# Antibody variants against a bacterial carrier domain-containing protein

The starting design is an antibody Fv that sits across loops and helices of its target, a bacterial carrier domain-containing protein. All structures and outcomes here are computed, and none is measured.

Target sequence: MTNEEITGKVQEIFRDVFQAPELVINPEMTANDVDKWDSLTHLTMIARVEEAFGFRFKLKEMVKMKNVGDMLIIINEKVNA

Starting design: VH: QVQLQESGPGLVKPSETLSLTCTVSGFSLDNLNMHWVRQAPGKGLEWLGVIYQGIQTNYNTPFTSRLTISVDTSKNQFSLKLSSVTAADTAVYYCARRDSSSEDHWGQGTLVTVSS VL: EIVLTQSPDFQSVTPKEKVTITCRASQSVSHALHWYQQKPDQSPKLLIKHISELQSGIPSRFSGSGSGTDFTLTINSLEAEDAATYYCQQRFSNPFTFGQGTKLEIK

Co-folded model of the target and the binder:
Amino acid sequence: MTNEEITGKVQEIFRDVFQAPELVINPEMTANDVDKWDSLTHLTMIARVEEAFGFRFKLKEMVKMKNVGDMLIIINEKVNA
Amino acid sequence: QVQLQESGPGLVKPSETLSLTCTVSGFSLDNLNMHWVRQAPGKGLEWLGVIYQGIQTNYNTPFTSRLTISVDTSKNQFSLKLSSVTAADTAVYYCARRDSSSEDHWGQGTLVTVSS
Amino acid sequence: EIVLTQSPDFQSVTPKEKVTITCRASQSVSHALHWYQQKPDQSPKLLIKHISELQSGIPSRFSGSGSGTDFTLTINSLEAEDAATYYCQQRFSNPFTFGQGTKLEIK
Repeated sequence: MTNEEITGKVQEIFRDVFQAPELVINPEMTANDVDKWDSLTHLTMIARVEEAFGFRFKLKEMVKMKNVGDMLIIINEKVNA
Repeated sequence: QVQLQESGPGLVKPSETLSLTCTVSGFSLDNLNMHWVRQAPGKGLEWLGVIYQGIQTNYNTPFTSRLTISVDTSKNQFSLKLSSVTAADTAVYYCARRDSSSEDHWGQGTLVTVSS
Repeated sequence: EIVLTQSPDFQSVTPKEKVTITCRASQSVSHALHWYQQKPDQSPKLLIKHISELQSGIPSRFSGSGSGTDFTLTINSLEAEDAATYYCQQRFSNPFTFGQGTKLEIK
């Protein structure tokens, strides 16, 4: 699965969960950049990503995940391992 | 301390390729990313592009056909190549990044003059 | 591409006066609006991130406000050292973009 395919699937999840149909994600994006990205919607988004890619984030992956770029790297590692 | 330093030839002839490096030094790099920004004399800041190593590279629209941004992870060096330069590409070129703590880092800039 | 339009382009200001610089985005940049100061022959320096978060070491006379598409940088009681060019930047969507700049000079 390519980084472009991963990014596209994550972007659709973000658009839906954060109610932002025009949102274009980038690797530096954080919750500070996006309206409606709060602690509840974060957990919803994480669950949607886990379902879409068929894996679960480990606790220490969650703690070190600081931006969308970190999430994309983890997804790539999980789905292409 | 994280430090960024641009280097390159300073003078480039029209139609040739401008080639710059940005060397990173300091304790550690998380997320190997680097932005390039330029500023023509007396003008404003212009974002050129970014590399997010292992994820993607993005270029500002006017530069998509001429610009290549890359990284050599073994040397902690980021590179910019801009092909087919004209006098309009004369500028101070900066590399810059915002780290995972949202701290901003800029190089000192290097002037590149495009002249016959 | 998100265009940032600053106002004014240039302002000559007496020390101790309040200065207001505006930045208008062509579409919402949410909270990803940042302000830079650039003095002659220097690299840009981040003043404020995410609209209103003052960077460490920046004097408290600088503040930022706004939301969505309309943003303001305020210098409350201008000092001589504040003579510089100021840029807003959006980091919401690639390509990241800067405003055209606002040059402040001391009368």

Numbering runs sequentially along each chain. Heavy-chain CDR-H2 lies against target Pro27, Glu28, Gly69 and Ile73. Light-chain CDR-L1 and CDR-L2 meet an acidic stretch at target Asn32, Asp33 and Asp35, while CDR-L3 touches target Leu23, Asn26 and Glu28. Each variant is made from, and compared with, the best design so far, called the parent sequence.

## Variant 1

Problem: Light-chain His31, in CDR-L1, rests against target Asp35. Is binding lost on mutating histidine 31 to arginine?

Solution: No, predicted binding improves. Arg31 keeps that contact and also reaches target Asn32, hydrogen bonding to its backbone. A long, positive side chain probably suits this acidic stretch. The mutation is carried forward.

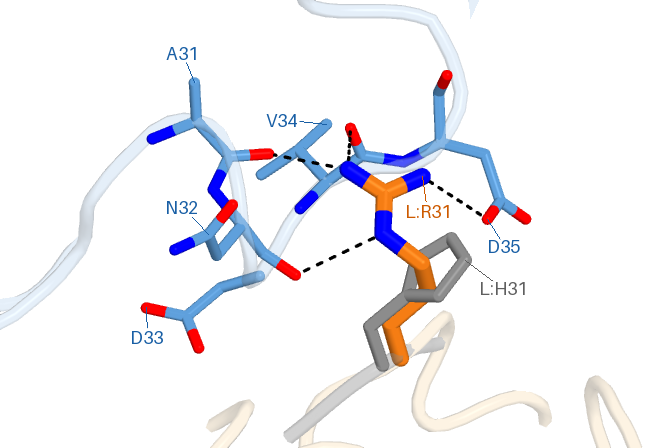
Light-chain histidine 31 (gray) to arginine (orange), with target Asn32, Asp33 and Asp35 in blue. The close-ups each come from a single predicted structure, whose polar contacts are dashed; the text counts only contacts that most of the models share.

## Variant 2

Problem: In CDR-H2, heavy-chain Gln56 touches target Pro27, while Asn58 has no steady partner. Imagine mutating glutamine 56 to leucine and asparagine 58 to phenylalanine. How does affinity compare?

Solution: Predicted affinity is far higher. Leu56 settles against target Asn3, Gly69, Leu72 and Ile73, and Phe58 covers Pro27. Nearby, heavy-chain Tyr52 trades a hydrogen bond with target Glu28 for one with Asn67. Burying nonpolar surface likely explains the gain, though neither mutation can be credited alone. Both join the parent sequence.

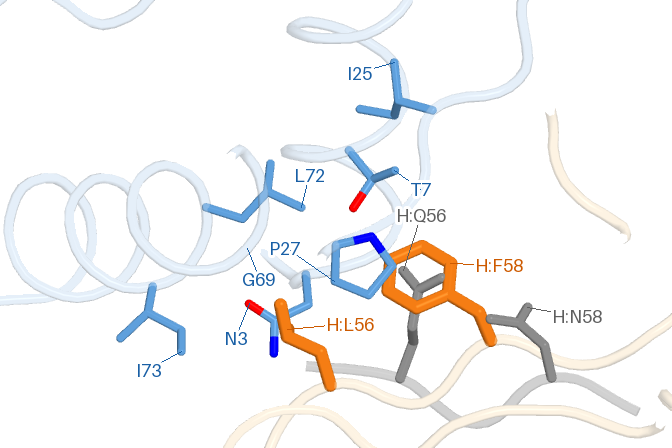
Heavy-chain glutamine 56 to leucine and asparagine 58 to phenylalanine, with target Pro27, Leu72 and Ile73.

## Variant 3

Problem: Light-chain Asn94, in CDR-L3, touches target Val24, and their backbones share a hydrogen bond. Were the binder to carry asparagine 94 to serine, how would it fare?

Solution: It is predicted to be on par with the parent sequence. Ser94 makes the same contacts, presumably because a backbone bond depends little on the side chain. Asn94 stays.

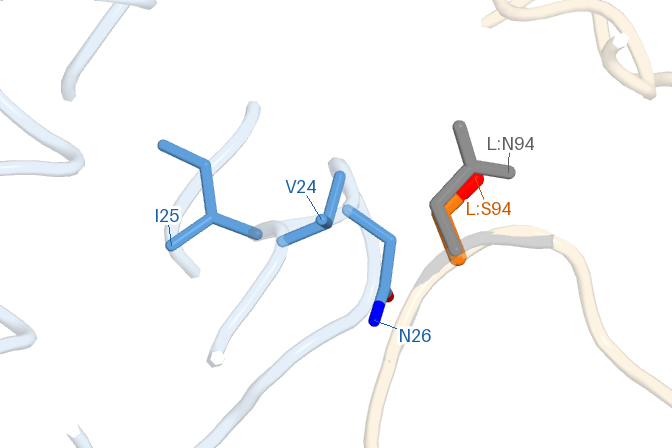
Light-chain asparagine 94 to serine, with target Val24 and Asn26.

## Variant 4

Problem: Light-chain Ser30, in CDR-L1, hydrogen bonds to the target backbone at Asp33 and Asp35, and to the Asp35 side chain. Is binding lost with serine 30 to tyrosine?

Solution: Yes, predicted binding declines sharply. Tyr30 leans on Asp35 without those bonds, and light-chain Arg31 loses its backbone bond to target Asp33. The large ring may keep the loop from seating closely. Ser30 stays.

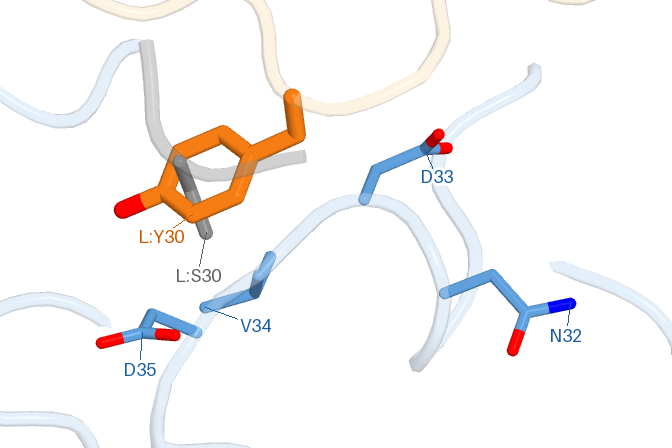
Light-chain serine 30 to tyrosine, with target Asp33 and Asp35.

## Variant 5

Problem: Heavy-chain Tyr52 touches target Pro27, Glu28, Asn67, Gly69 and Ile73, and hydrogen bonds to Asn67 and Asp70. Light-chain Ala32 touches target Asp33. Imagine combining tyrosine 52 to leucine with alanine 32 to arginine. How does affinity compare?

Solution: Computed affinity is far lower. Leu52 reaches only Pro27 and Gly69. Arg32 forms a salt bridge with Asp33, but heavy-chain His35 loses its hold on target Glu28. Either the missing ring or crowding by arginine could be responsible. Neither mutation is kept.

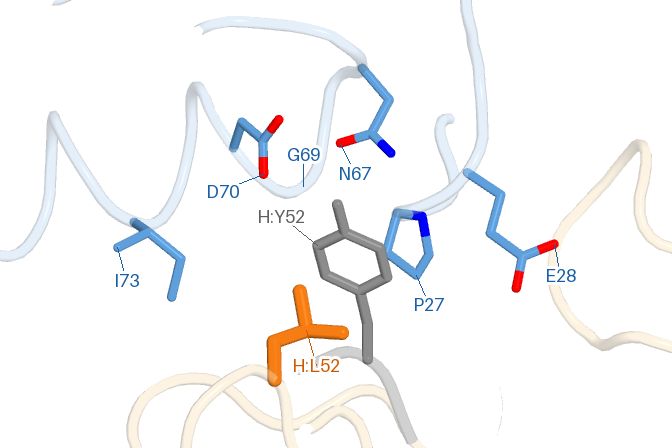
Heavy-chain tyrosine 52 to leucine, with target Pro27, Asn67 and Gly69.

## Variant 6

Problem: Light-chain Phe96, in CDR-L3, lies against target Asn26. Were the binder to carry phenylalanine 96 to leucine, how would it fare?

Solution: It is predicted to fare better. Leu96 only grazes Asn26, which light-chain Asn94 now contacts. A smaller side chain may let the loop settle, although the contacts do not clearly explain the gain. Leu96 joins the parent sequence.

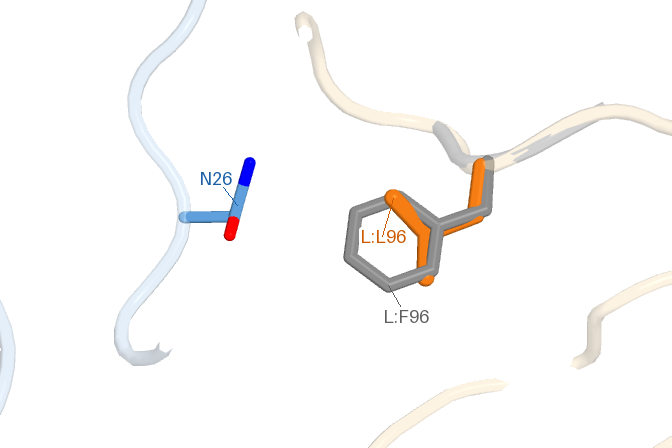
Light-chain phenylalanine 96 to leucine, with target Asn26.

## Variant 7

Problem: Light-chain Ser30 now touches target Val34 and Asp35, hydrogen bonding to the latter's backbone. Is binding lost with serine 30 to histidine?

Solution: No, modelled binding is preserved. His30 keeps these contacts, and light-chain Arg31 gains a salt bridge with Asp35 while losing a hydrogen bond to target Asn32. Retaining the bond to the backbone may be what separates histidine from tyrosine here. The parent sequence is unchanged.

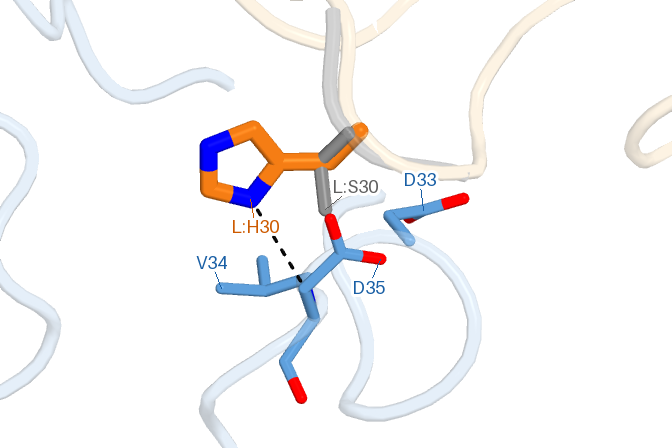
Light-chain serine 30 to histidine, with target Val34 and Asp35.

## Variant 8

Problem: Heavy-chain Tyr52 spans the target from Pro27 and Glu28 to Asn67, Asp70 and Ile73. Imagine a variant differing only by tyrosine 52 to glutamate. How does its affinity compare?

Solution: Predicted affinity is much lower. Glu52 retains the Pro27 contact and the Asn67 hydrogen bond, but puts negative charge near target Glu28 and Asp70. Repulsion probably compounds the loss of the ring's broad packing. Tyr52 stays.

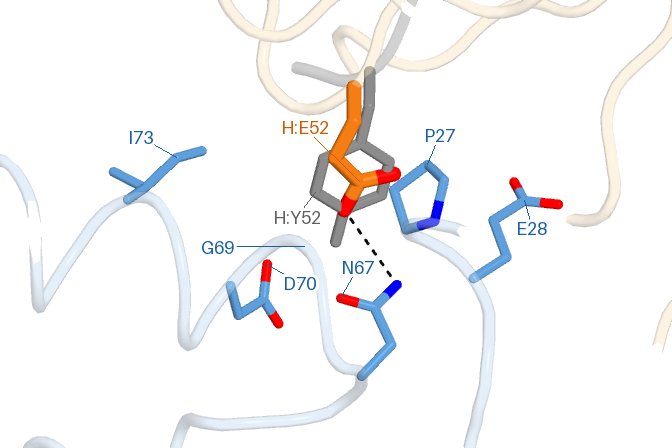
Heavy-chain tyrosine 52 to glutamate, with target Glu28, Asn67 and Asp70.

## Variant 9

Problem: Light-chain Gln27, in CDR-L1, just brushes target Glu22. Were the binder to carry glutamine 27 to lysine, how would it fare?

Solution: It is expected to match the parent sequence. Lys27 forms a salt bridge with Glu22, but at the interface's edge, competition from water may leave such a pair worth little. The mutation is not kept.

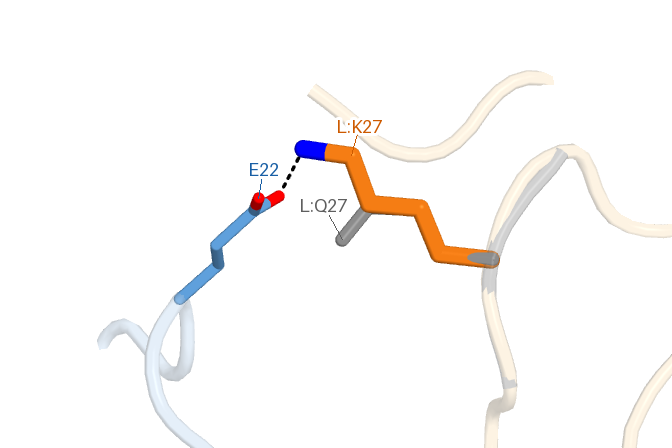
Light-chain glutamine 27 to lysine, with target Glu22.

## Variant 10

Problem: Light-chain Phe92, in CDR-L3, covers target Leu23 and Val34, and its backbone hydrogen bonds to Asn26. Is binding lost with phenylalanine 92 to tyrosine?

Solution: No, predicted binding holds. Tyr92 makes the same contacts, suggesting that either ring serves and the hydroxyl adds little. Phe92 stays.

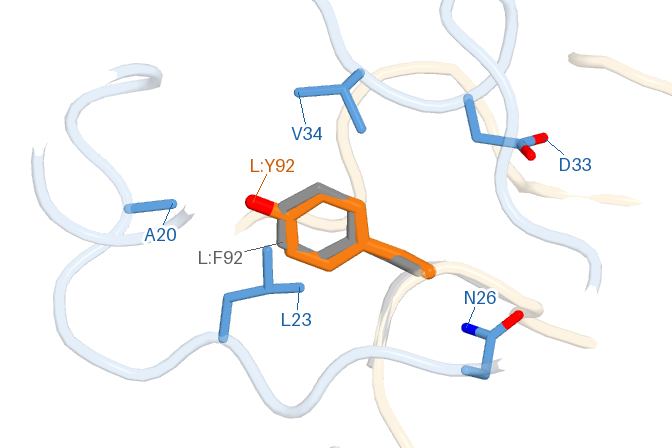
Light-chain phenylalanine 92 to tyrosine, with target Leu23, Asn26 and Val34.

## Variant 11

Problem: Heavy-chain Phe58 rests on target Pro27. Imagine changing only phenylalanine 58 to tyrosine. How does affinity compare?

Solution: Computed affinity is roughly unchanged. Tyr58 still covers Pro27 and adds a hydrogen bond to target Thr7, but heavy-chain Val50 loses contact with Pro27. Gains and losses may cancel. Phe58 stays.

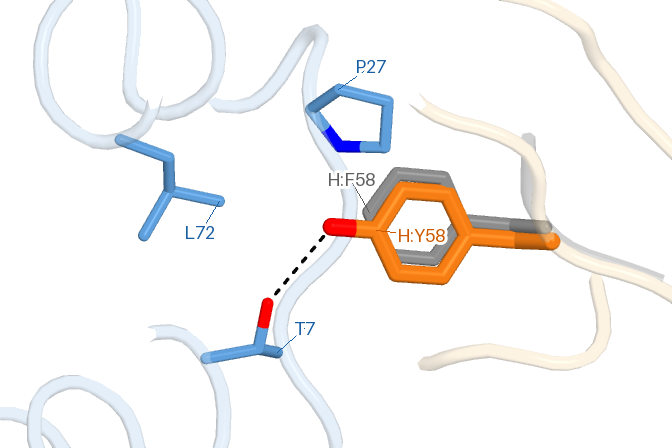
Heavy-chain phenylalanine 58 to tyrosine, with target Thr7 and Pro27.

## Variant 12

Problem: Light-chain Arg31 touches and hydrogen bonds to target Asn32 and Asp33. Were the binder to carry arginine 31 to lysine, how would it fare?

Solution: It is predicted to do about as well. Lys31 gives up the Asn32 hydrogen bonds, but touches target Asn32, Asp33 and Asp35 and keeps the backbone bond to Asp33. Length and positive charge seem to matter more than arginine's particular bonds. Arg31 stays.

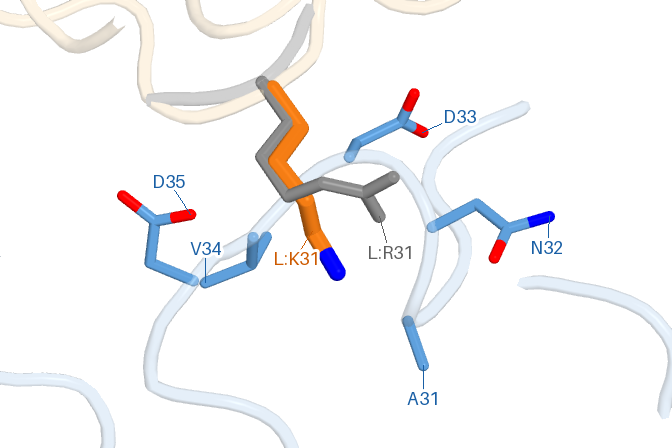
Light-chain arginine 31 to lysine, with target Asn32, Asp33 and Asp35.

## Variant 13

Problem: Light-chain Ala32, in CDR-L1, sits against target Asp33. Is binding lost with alanine 32 to arginine alone?

Solution: Yes, predicted binding falls steeply. Arg32 forms a salt bridge with Asp33 and bonds to the backbone of target Glu28, yet heavy-chain His35 and Val50 lose target Glu28 and Pro27, respectively. Its bulk probably displaces the target from the heavy chain. This could also account for variant 5, leaving the effect of heavy-chain Leu52 unresolved. Ala32 stays.

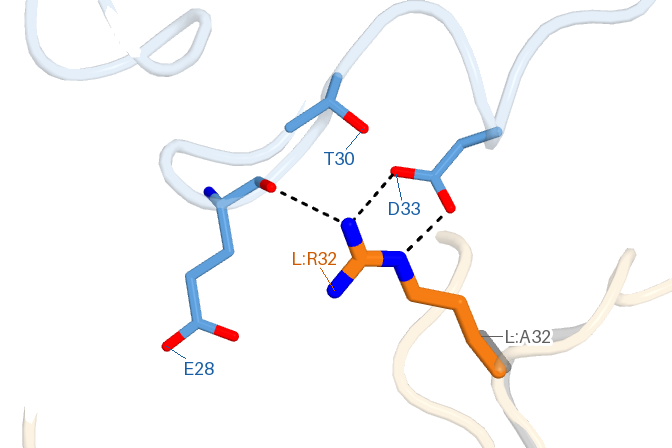
Light-chain alanine 32 to arginine, with the old binder overlaid on the new pose beside target Glu28, Thr30 and Asp33.

## Variant 14

Problem: Heavy-chain Gln53, in CDR-H2, touches target Ile73. Imagine mutating glutamine 53 to tyrosine. How does affinity compare?

Solution: Predicted affinity is lower. Tyr53 reaches target Pro27, Gly69 and Ile73 and hydrogen bonds to Asn67, while heavy-chain Tyr52 loses its own Asn67 bond. Heavy-chain His35 and Val50 also lose packing, so the new ring appears to compete with its neighbors. Gln53 stays.

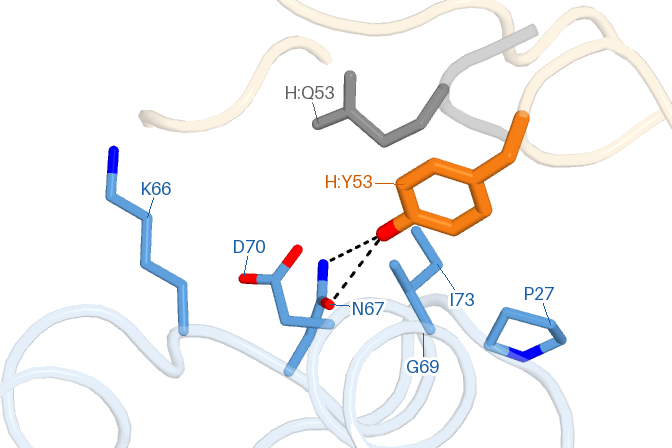
Heavy-chain glutamine 53 to tyrosine, with target Pro27, Asn67 and Ile73.

## Variant 15

Problem: Heavy-chain Tyr52 lies between target Pro27 and Ile73, bonding to Asn67 and Asp70, and light-chain Ser30 meets target Val34 and Asp35. Were the binder to carry tyrosine 52 to glutamine and serine 30 to tyrosine, how would it fare?

Solution: It is predicted to fare far worse. The complex cannot be modelled reliably, so no contacts explain the result. Light-chain Tyr30 is damaging alone in variant 4 and plausibly contributes, while the share of heavy-chain Gln52 is unknown. Neither mutation is kept.

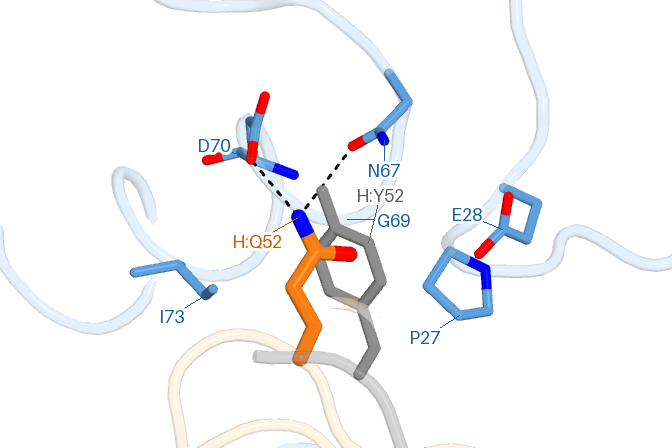
Heavy-chain tyrosine 52 to glutamine, with target Pro27, Asn67 and Asp70.

## Variant 16

Problem: Heavy-chain Gln53 contacts target Ile73, and light-chain Val29, in CDR-L1, scarcely reaches target Asp33. Is binding lost with glutamine 53 to lysine plus valine 29 to arginine?

Solution: Yes, modelled binding declines. Lys53 keeps Ile73 and adds a salt bridge to target Asp70, while Arg29 touches target Asp35 and hydrogen bonds to the backbone of Gln19. These contacts do not explain the decline, and neither mutation can be singled out. Both are dropped.

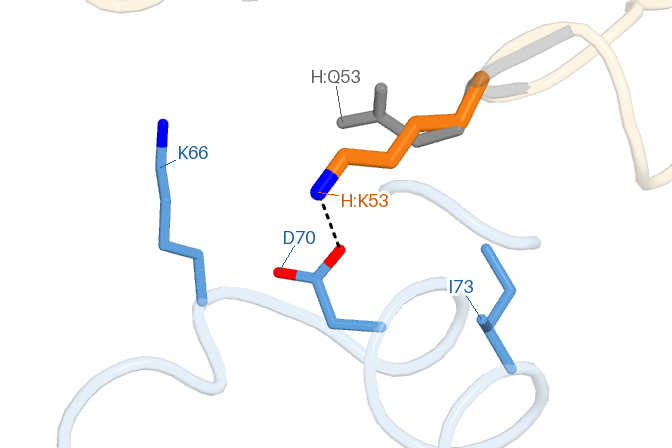
Heavy-chain glutamine 53 to lysine, with target Asp70 and Ile73.

## The best design and what the target wants

Variant 6 is the best design, with predicted binding far better than at the start. It carries heavy-chain Leu56 and Phe58 and light-chain Arg31 and Leu96.

Final design: VH: QVQLQESGPGLVKPSETLSLTCTVSGFSLDNLNMHWVRQAPGKGLEWLGVIYQGILTFYNTPFTSRLTISVDTSKNQFSLKLSSVTAADTAVYYCARRDSSSEDHWGQGTLVTVSS VL: EIVLTQSPDFQSVTPKEKVTITCRASQSVSRALHWYQQKPDQSPKLLIKHISELQSGIPSRFSGSGSGTDFTLTINSLEAEDAATYYCQQRFSNPLTFGQGTKLEIK

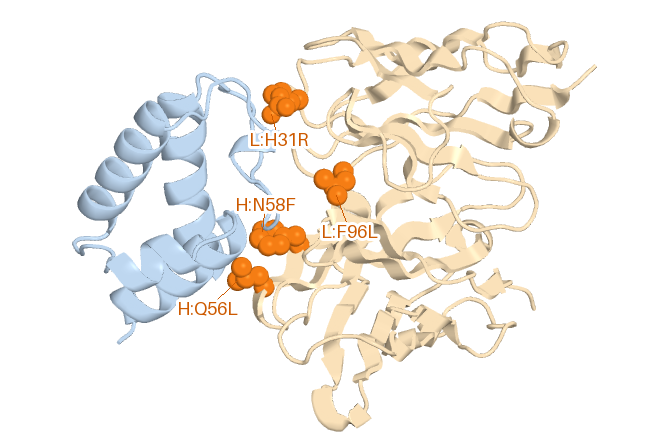
The final complex, with the target pale blue, the binder pale orange and side chains that differ from the start as orange spheres.

On the heavy chain, the predictions favor tyrosine at 52, combining broad packing with hydrogen bonds to target Asn67 and Asp70. They also favor leucine at 56 together with an aromatic ring at 58, covering target Pro27, Leu72 and Ile73, and an undisturbed heavy-chain His35 against target Glu28.

On the light chain, they favor arginine or lysine at 31, a small residue at 32, and serine or histidine at 30 to bond to the backbone of target Asp35. Phenylalanine and tyrosine both suit position 92, and leucine is preferred over phenylalanine at 96.

The predictions argue against negative charge at heavy-chain 52, tyrosine at heavy-chain 53 or light-chain 30, and arginine at light-chain 32. Although this target surface is acidic, an added salt bridge does not ensure better predicted binding, least of all when it disrupts the contacts around target Pro27 and Glu28.